# Mutations at the interface between a nanobody and a guanylate kinase-like protein

The nanobody covered a largely hydrophobic surface on a guanylate kinase-like domain-containing protein from a Patescibacteria bacterium. Strands, flanking helices and loops met there, bringing the two ends of the target chain together. All structures and binding outcomes described here came from computational prediction, and none was measured.

Target sequence: MRLLISLSGRTGTQKDEILCELQRLTGVTRFARGETTKSIRHSDVRNVSWSHTKAAYEAMKTRGSFLWSTRYAGNDYGMSIDSLEFALANGRDELVIGLTSIVPSVAEQLQEAAESMKGGPVWYMPFYVLSAHESLMRRRWSTGLLYKDRRTPERLFEEKSWYQEARNSPVCFQFVRNNVSPEHTARRILHRLGIQPLS

Starting nanobody sequence: EVQLVESGGGLVQAGGSLRLSCAASGFTFSPAFFYWYRQAPGKEREWVAAINLFGRTQYADSVKGRFTISRDNSKNTVYLQMNSLKPEDTAVYYCNVQTALNVRDPRNYWGQGTQVTVSS

Backbone model:
């Protein structure tokens, strides 16, 4: 079985900590690392992204090496087919788990790429980690409250666009709360997928 | 005890239809991923169709547009609707569940299989 798990969510949702717990609890997990022109922080380099010069990134793009490429806040972000293939390489293991982090807007492209891989089915399982504010908004929707929440200030637009992008995505994001700890959230993700964790 | 029991195989004319069922029992939770495989005489076992816990489906190229996988989570049962059957679809069809344990103990459950024979 080959499984690709992606996490999406705003800064402050502890998304990267949840990814590290998923890797620890499975022992098999390989990151489908992104490619970026952003300057590297210590933990991001090892688990999430490879940093490149602008020229090197453009060379990769010109060669057609990217499954997707996008730009945020003056930096480029993409994923190569080689990174996805490495993460999902079918070695001797009967269970292969790839991990990645994405923005919601590229999830459909990632699903298509994963499902087009040779050697049998690859399951793409997209998760969106709700912020505390987004969790409150989602509860109001489920109780029949109107979209216009008068208690949320002018910052609602930024938070709504991320949640709304995931909610409206054709890939059917799974929504989870990180309301106890990153380990607890990682264990819930694995339990929902029928994966027993190490330890 | 985990058990997978296939049913619905048989003899059918080319262009005909069959519906296979696989009843899963002994799982603590509904299986996340169901698979259909088939094995023709003298051939290797090949993947046919798969369905995840959210109802997303994937198919081998040889069966796309003719076969439909579905599931009933309340019954832990998966189905394979096979339409426009061809003689090359003749095989033993196996239900498969992978309960994806840790790297040291992958669990892979197979049914006994059901024979499908397509006459010309």
């Amino acid at each position: 079985m080959r499984l690709l798990i992606s996490l999406s969510g705003r800064t402050g949702t502890q998304k990267d900590e949840i990814l590290c717990e998923l890797q620890r609890l499975t022992g098999v997990t390989r990151f489908a690392r992104g490619e970026t022109t952003k300057s590297i922080r210590h933990s991001d380099v090892r688990n999430v992204s490879w940093s490149h010069t602008k020229a090197a990134y453009e060379a990769m793009k010109t060669r057609g090496s990217f499954l997707w490429s996008t730009r945020y806040a003056g930096n480029d972000y993409g994923m190569s087919i080689d990174s996805l293939e490495f993460a999902l390489a079918n070695g001797r293991d009967e269970l292969v788990i790839g991990l990645t982090s994405i923005v919601p807007s590229v999830a459909e492209q990632l699903q298509e790429a994963a499902e087009s891989m040779k050697g049998g089915p690859v399951w793409y399982m997209p998760f969106y980690v709700l912020s505390a504010h987004e969790s409150l908004m989602r509860r109001r929707w489920s109780t029949g409250l109107l979209y216009k929440d008068r208690r949320t200030p002018e910052r609602l637009f930024e938070e709504k666009s991320w949640y709304q992008e995931a909610r409206n995505s054709p890939v059917c994001f799974q929504f989870v709360r990180n309301n106890v700890s990153p380990e607890h959230t990682a264990r819930r993700i694995l339990h929902r997928l029928g994966i027993q964790p190490l330890s | 005890e985990v058990q997978l029991v296939e049913s619905g195989g048989g003899l059918v004319q080319a262009g005909g239809s069959l519906r296979l069922s696989c009843a899963a029992s002994g799982f603590t939770f509904s299986p996340a991923f169901f698979y259909w495989y088939r094995q023709a005489p003298g051939k290797e076992r090949e993947w046919v169709a798969a369905i995840n816990l959210f109802g997303r489906t994937q198919y081998a190229d040889s069966v796309k547009g003719r076969f439909t996988i579905s599931r009933d989570n309340s019954k832990n049962t998966v189905y394979l609707q096979m339409n426009s059957l061809k003689p090359e679809d003749t095989a033993v069809y196996y239900c498969n569940v992978q309960t994806a344990l840790n790297v040291r103990d992958p669990r892979n459950y197979w049914g006994q299989g059901t024979q499908v024979t397509v006459s010309s």

Numbering ran sequentially along each chain, without an antibody scheme. The binder's CDR1 and CDR2 loops gathered around target P121, W123 and M125, while CDR3 reached from target M1 toward T26 and the C-terminal tail. Every mutation was made in the binder, and each variant was compared with the template, meaning the best design up to that point.

## F33→L + R56→L

With F33→L + R56→L, the nanobody was far less likely to bind, by the model. In CDR1, F33 had rested against target M1, L3, W123 and M125. In CDR2, R56 had made a hydrogen bond to target Q111 and a salt bridge to E115. Leucine might have filled the first site poorly and could make neither polar bond, but the variant could not be placed reliably on the target.

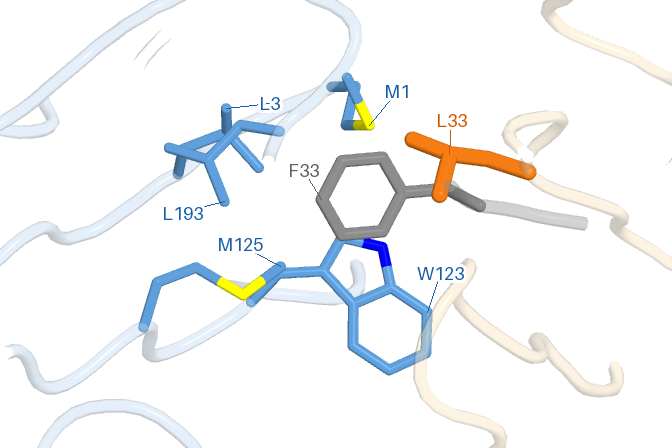
F33→L beside target M1, L3, W123 and M125, with the old side chain gray, the new one orange and target residues blue. Throughout, dashed lines are the polar contacts of just the one model drawn; only those that persist from model to model count as bonds in the text.

## R56→S + Q98→F + V103→Y

The model rated R56→S + Q98→F + V103→Y much less likely to bind. Serine lacked the charge to pair with target E115, and phenylalanine could not reproduce the hydrogen bond from CDR3 residue Q98 to the backbone of target M1. Tyrosine added bulk where binder V103 had met target T26 and V28. No dependable arrangement emerged to show which change mattered.

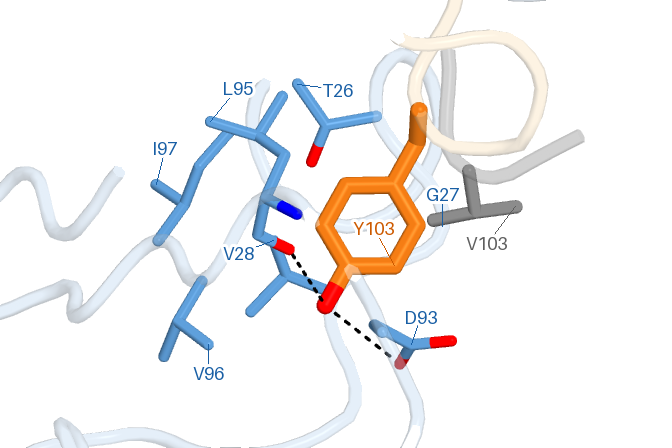
V103→Y near target T26, V28 and L95.

## F33→D + Y35→W

Predicted binding became far less likely after F33→D + Y35→W. Aspartate brought a charge to the position facing target M1, L3 and M125, where burying it would probably be costly. Tryptophan enlarged CDR1 residue Y35, which had lain against target P121 and hydrogen-bonded to W123, and removed its hydroxyl. The new contacts remained uncertain.

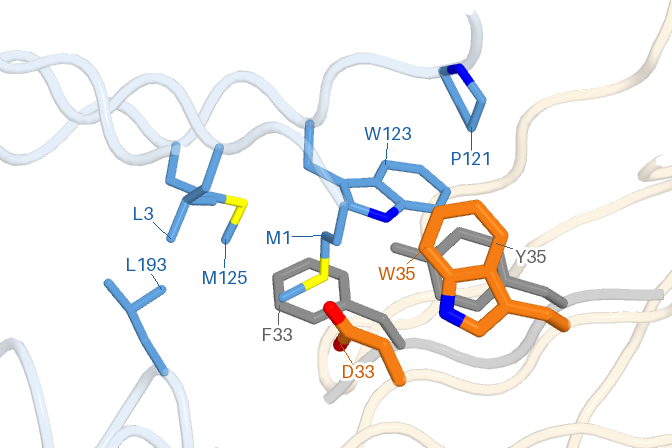
F33→D + Y35→W with target M1, P121, W123 and M125.

## R56→E + T99→S + L101→A

The variant carrying R56→E + T99→S + L101→A was less likely to bind in the model. Binder E56 only grazed target W123, and the bonds to target Q111 and E115 were gone. In CDR3, S99 stayed at the margin of target G194, while A101 gave up leucine's packing against target Q196. A new contact from binder Y35 to target M1 apparently did not compensate.

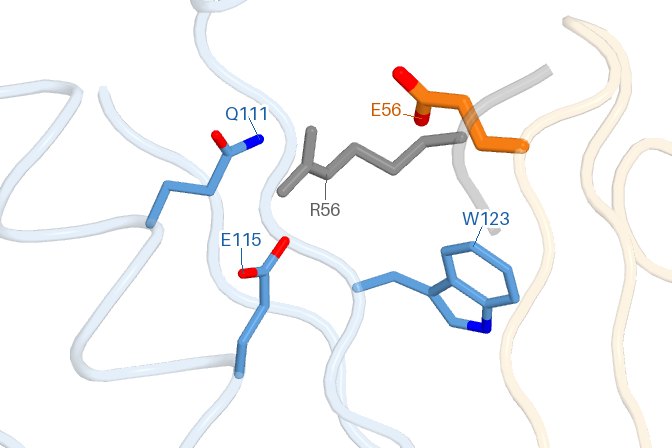
R56→E beside target Q111, E115 and W123.

## Y35→L + F54→S + R56→L

Combining Y35→L + F54→S + R56→L left the nanobody much less likely to bind, by the model. It removed the groups that had bonded to target W123, Q111 and E115, along with the CDR2 ring that had covered target M125 and Q174. The accumulated losses may explain why the variant found no well-defined position.

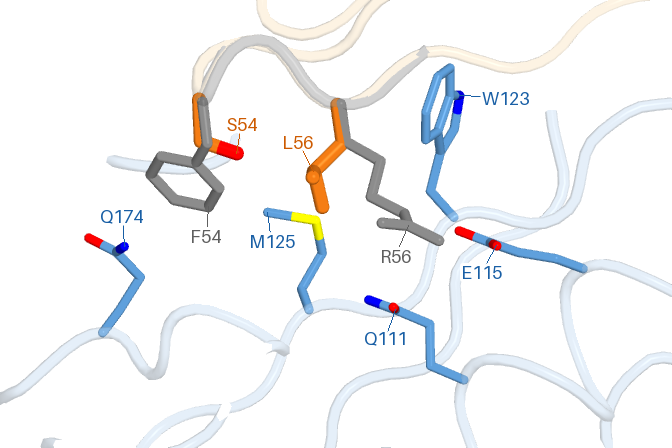
R56→L + F54→S, overlaid on the template's pose, near target Q111, E115, M125 and Q174.

## F33→K + I51→G + N102→T

For F33→K + I51→G + N102→T, the computed likelihood of binding fell sharply. Lysine seemed ill suited to the nonpolar patch around target M125. Binder I51 had hardly reached target W123, though glycine there could have loosened CDR2, and N102 had met target L198. The complex was too uncertain to separate these effects.

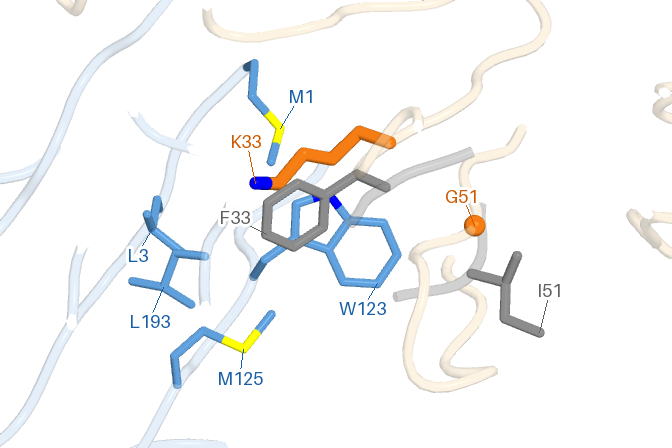
F33→K + I51→G with target M1, L3, W123 and M125.

## F29→Y + F33→A + R56→N

By the model, F29→Y + F33→A + R56→N made binding less likely. In CDR1, F29 had leaned on target H191, whereas Y29 found no lasting partner. Binder A33 kept target W123 but lost M1, L3 and M125, as expected of a much smaller side chain. Binder N56 merely brushed target W123, and binder N102 parted from target L198.

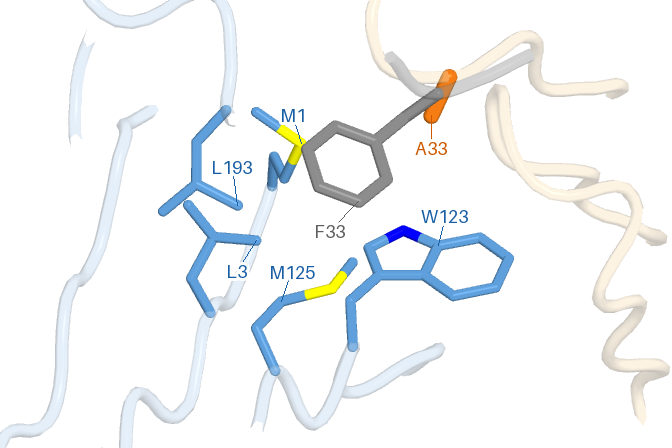
F33→A facing target M1, L3, W123 and M125.

## R56→S + T99→S + V103→I

The nanobody with R56→S + T99→S + V103→I was predicted to be far less likely to bind. Serine could not retain arginine's salt bridge to target E115. The CDR3 mutations were conservative, one at a faint contact with target G194 and the other beside target T26 and V28. With no trustworthy placement, the size of the drop went unexplained.

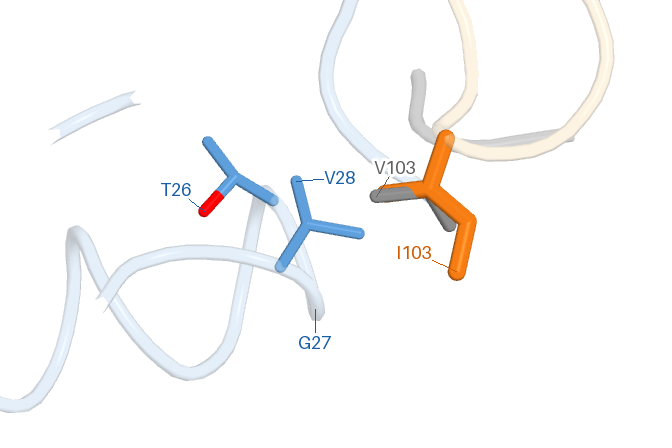
V103→I next to target T26, G27 and V28.

## F29→L + Q58→H

The pair F29→L + Q58→H made modelled binding much less likely. In CDR2, Q58 had fitted among target E115, P121 and W123 and hydrogen-bonded to the backbone of V122. A rigid histidine ring may have been unable to match that geometry, while leucine replaced the ring beside target H191. Neither new residue could be located with confidence.

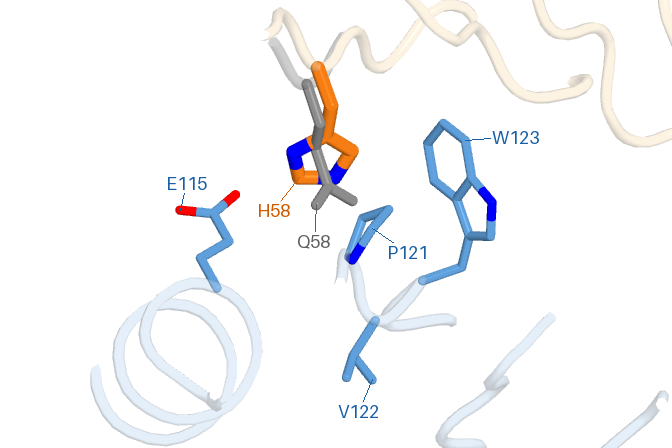
Q58→H among target E115, P121, V122 and W123.

## F33→R + A50→I + F54→G

Binding was far less likely, by the model, with F33→R + A50→I + F54→G. The rings contacting target M125 gave way to a charged side chain and to glycine. In CDR2, the small A50 had sat against target P121 and W123, where branched isoleucine may not have fitted. No reliable complex was obtained to check this.

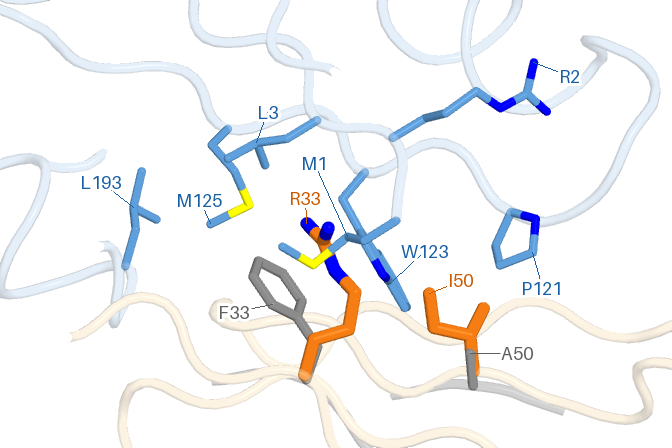
F33→R + A50→I, superimposed on the template's pose, with target M1, P121, W123 and M125.

## Y35→F + Q58→R + V103→W

The model judged Y35→F + Q58→R + V103→W much less likely to bind. Phenylalanine lacked the hydroxyl for bonding to target W123, arginine replaced the glutamine bonded to target V122, and tryptophan demanded more room beside target T26 and V28. Any of these could have contributed, since the variant's orientation was unresolved.

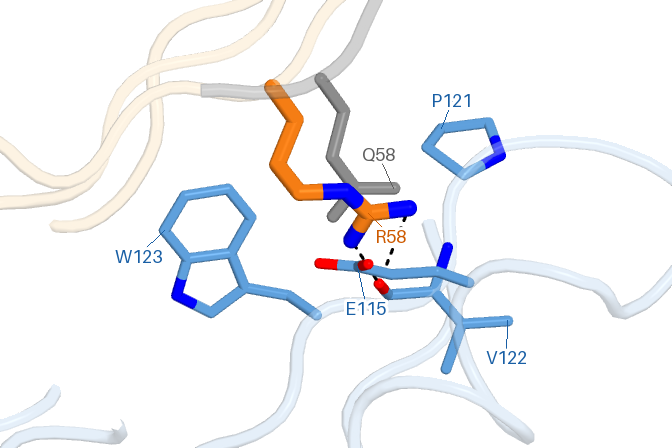
Q58→R beside target E115, P121, V122 and W123.

## Y35→V + A100→L + V103→L

With Y35→V + A100→L + V103→L, the nanobody was more likely to bind, by the model, and this variant became the template. Where alanine had only skimmed the surface, CDR3 residue L100 nestled against target M1, L95 and I195 and formed a backbone-to-backbone hydrogen bond with Q196. Binder L103 kept target T26 and exchanged V28 for I195 and L198.

Binder V35 lost tyrosine's contacts with target P121 and W123, and binder N102 left target L198. The added hydrophobic packing in CDR3 plausibly outweighed these losses, although no mutation was tested alone.

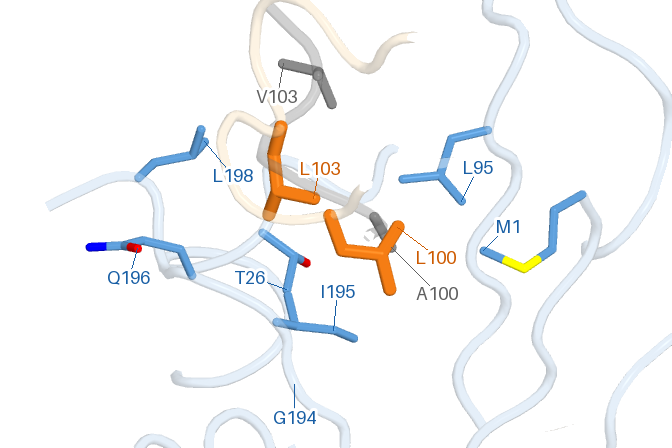
V103→L + A100→L with target M1, T26, L95, I195, Q196 and L198.

## V35→Y + R56→E + L101→A

Relative to the new template, V35→Y + R56→E + L101→A was less likely to bind in the model. Binder Y35 regained target P121 and W123, but binder E56 lost arginine's bonds to target Q111 and E115. Position 101 remained peripheral. Binder framework residue W47 also withdrew from target G120, binder A50 from target P121, and binder Q58 from target E115, suggesting a looser fit along that side.

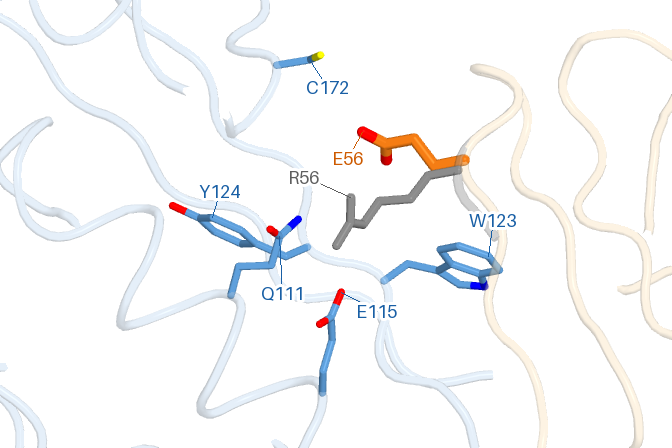
R56→E near target Q111, E115, W123 and C172.

## P31→I + V35→Y + L101→A

Predicted binding became more likely with P31→I + V35→Y + L101→A, and all three mutations entered the template. Binder Y35 again lay against target P121 and hydrogen-bonded to W123. In CDR1, I31 met target G194 as proline had, while binder A101 made only glancing contacts. Restoring tyrosine alongside the CDR3 leucines may have helped. The preceding variant had also done so, however, and the difference between them lay in gaining I31, retaining R56, or both.

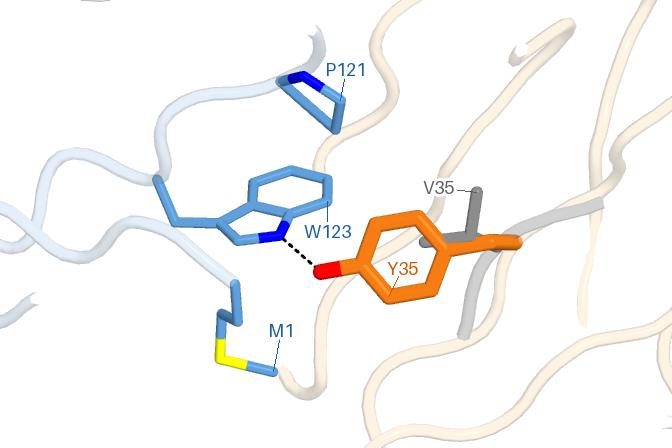
V35→Y with target M1, P121 and W123.

## F54→L + R56→S + L103→I

The combination F54→L + R56→S + L103→I was computed to be less likely to bind. Binder F54 had covered target M125, Q174 and L193, but leucine scarcely reached M125 and Q174. Binder S56 lost the bonds to target Q111 and E115. Although binder I103 added target V28, L95 and L198 to its contacts, this apparently did not offset the thinner CDR2 interface.

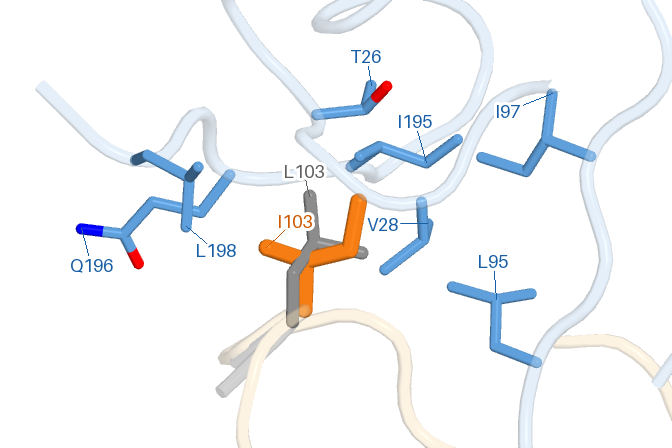
L103→I among target T26, V28, L95, I195 and L198.

## R56→E + R107→L

By the model, R56→E + R107→L made the nanobody more likely to bind, and both mutations were carried forward. Binder E56 surrendered the bonds to target Q111 and E115 and only grazed W123 and C172. Position 107 in CDR3 had no persistent target contact as either arginine or leucine.

The contacts did not explain the gain. Because R56→E had also appeared in two poorer variants, it could not be credited alone, but the salt bridge was evidently dispensable in this background.

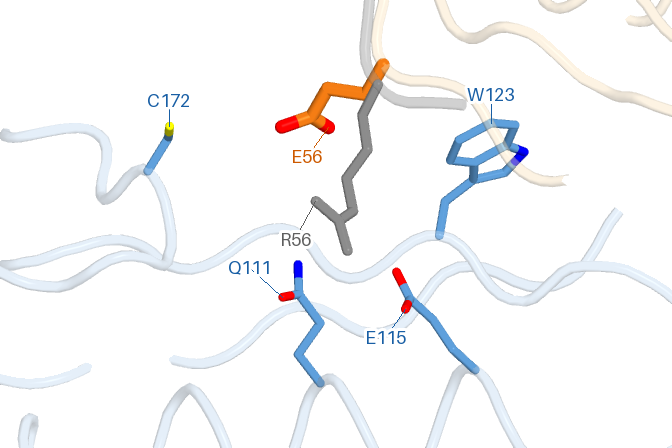
R56→E beside target Q111, E115, W123 and C172.

## N52→Q + Q98→R + L103→P

After N52→Q + Q98→R + L103→P, modelled binding was far less likely. In CDR2, Q52 kept target W123 and added M125. Binder R98 still lay against target M1 but lacked glutamine's hydrogen bond to its backbone. Binder P103 retained target I195 while losing T26 and L198, and the backbone bond to target Q196 shifted from binder L100 to A101. Replacing a neutral hydrogen-bonding group with a charge near the target's N-terminus may have been costly.

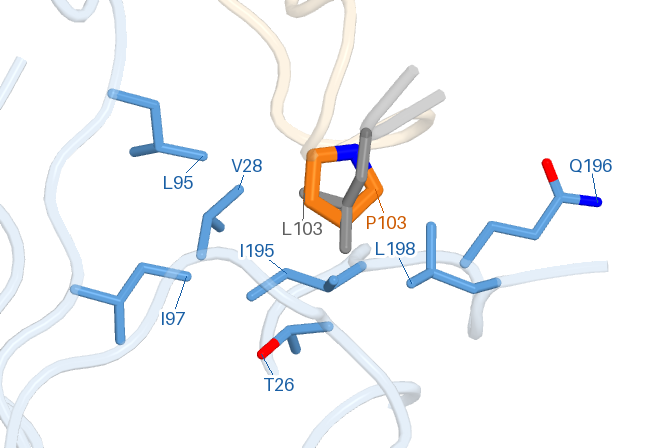
L103→P near target T26, I195, Q196 and L198.

## E56→Q + L100→G + L103→P

The model found E56→Q + L100→G + L103→P about as likely to bind as the template, which was retained. Binder Q56 stayed at the fringe of target W123, and binder G100 lost leucine's close packing, but binder P103 met target T26, I195 and Q196. Binder A101 took over the backbone bond to target Q196, binder F33 gained target L3, and binder P106 reached target E94.

These adjustments may have compensated for the missing leucines. The result also suggested that proline alone did not account for the preceding variant's large drop.

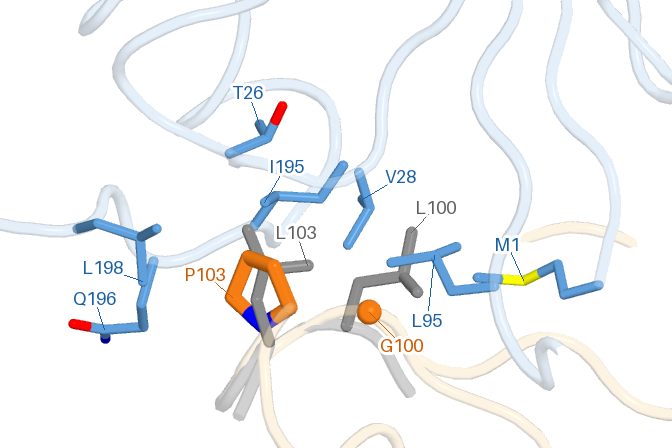
L103→P + L100→G with target M1, T26, L95, I195 and Q196.

## P31→I + R56→E + A100→L + L101→A + V103→L + R107→L

The best design overall was the template established by R56→E + R107→L. It carried six mutations, with position 35 back at its original tyrosine. By the model, it was far more likely to bind than the starting nanobody, and its interface was predicted with confidence.

Final nanobody sequence: EVQLVESGGGLVQAGGSLRLSCAASGFTFSIAFFYWYRQAPGKEREWVAAINLFGETQYADSVKGRFTISRDNSKNTVYLQMNSLKPEDTAVYYCNVQTLANLRDPLNYWGQGTQVTVSS

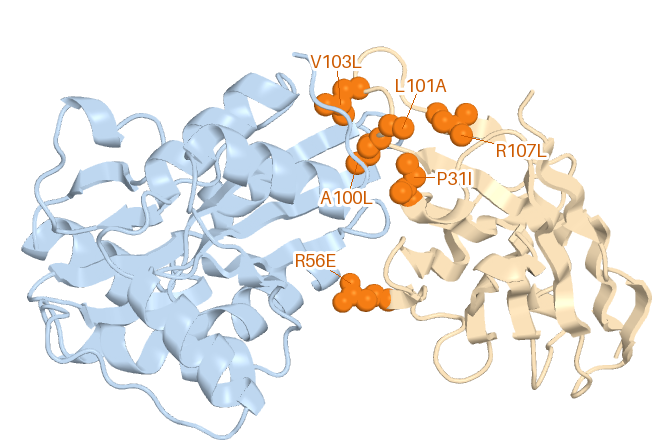
The whole final complex, with the target pale blue, the binder pale orange and side chains that differ from the start shown as orange spheres.

The predictions favored an aromatic core around target P121, W123 and M125, supplied by binder F33, Y35 and F54 and supported by W47, N52 and a small A50. Neutral glutamines at binder positions 58 and 98 bonded to the backbones of target V122 and M1. In CDR3, leucines at 100 and 103 covered target M1, T26, L95, I195 and L198, although a glycine and proline variant fared similarly. Both arrangements kept a backbone bond to target Q196.

The predictions disfavored variants with charged or smaller residues at binder position 33, no ring at 54, replacements for either glutamine, or large aromatics at 103, though all these changes came with other mutations. Binder Y35 could be lost when CDR3 packing grew, and the best design did without the salt bridge from position 56. Overall, the model preferred well-fitted hydrophobic side chains supported by hydrogen bonds to the target's backbone.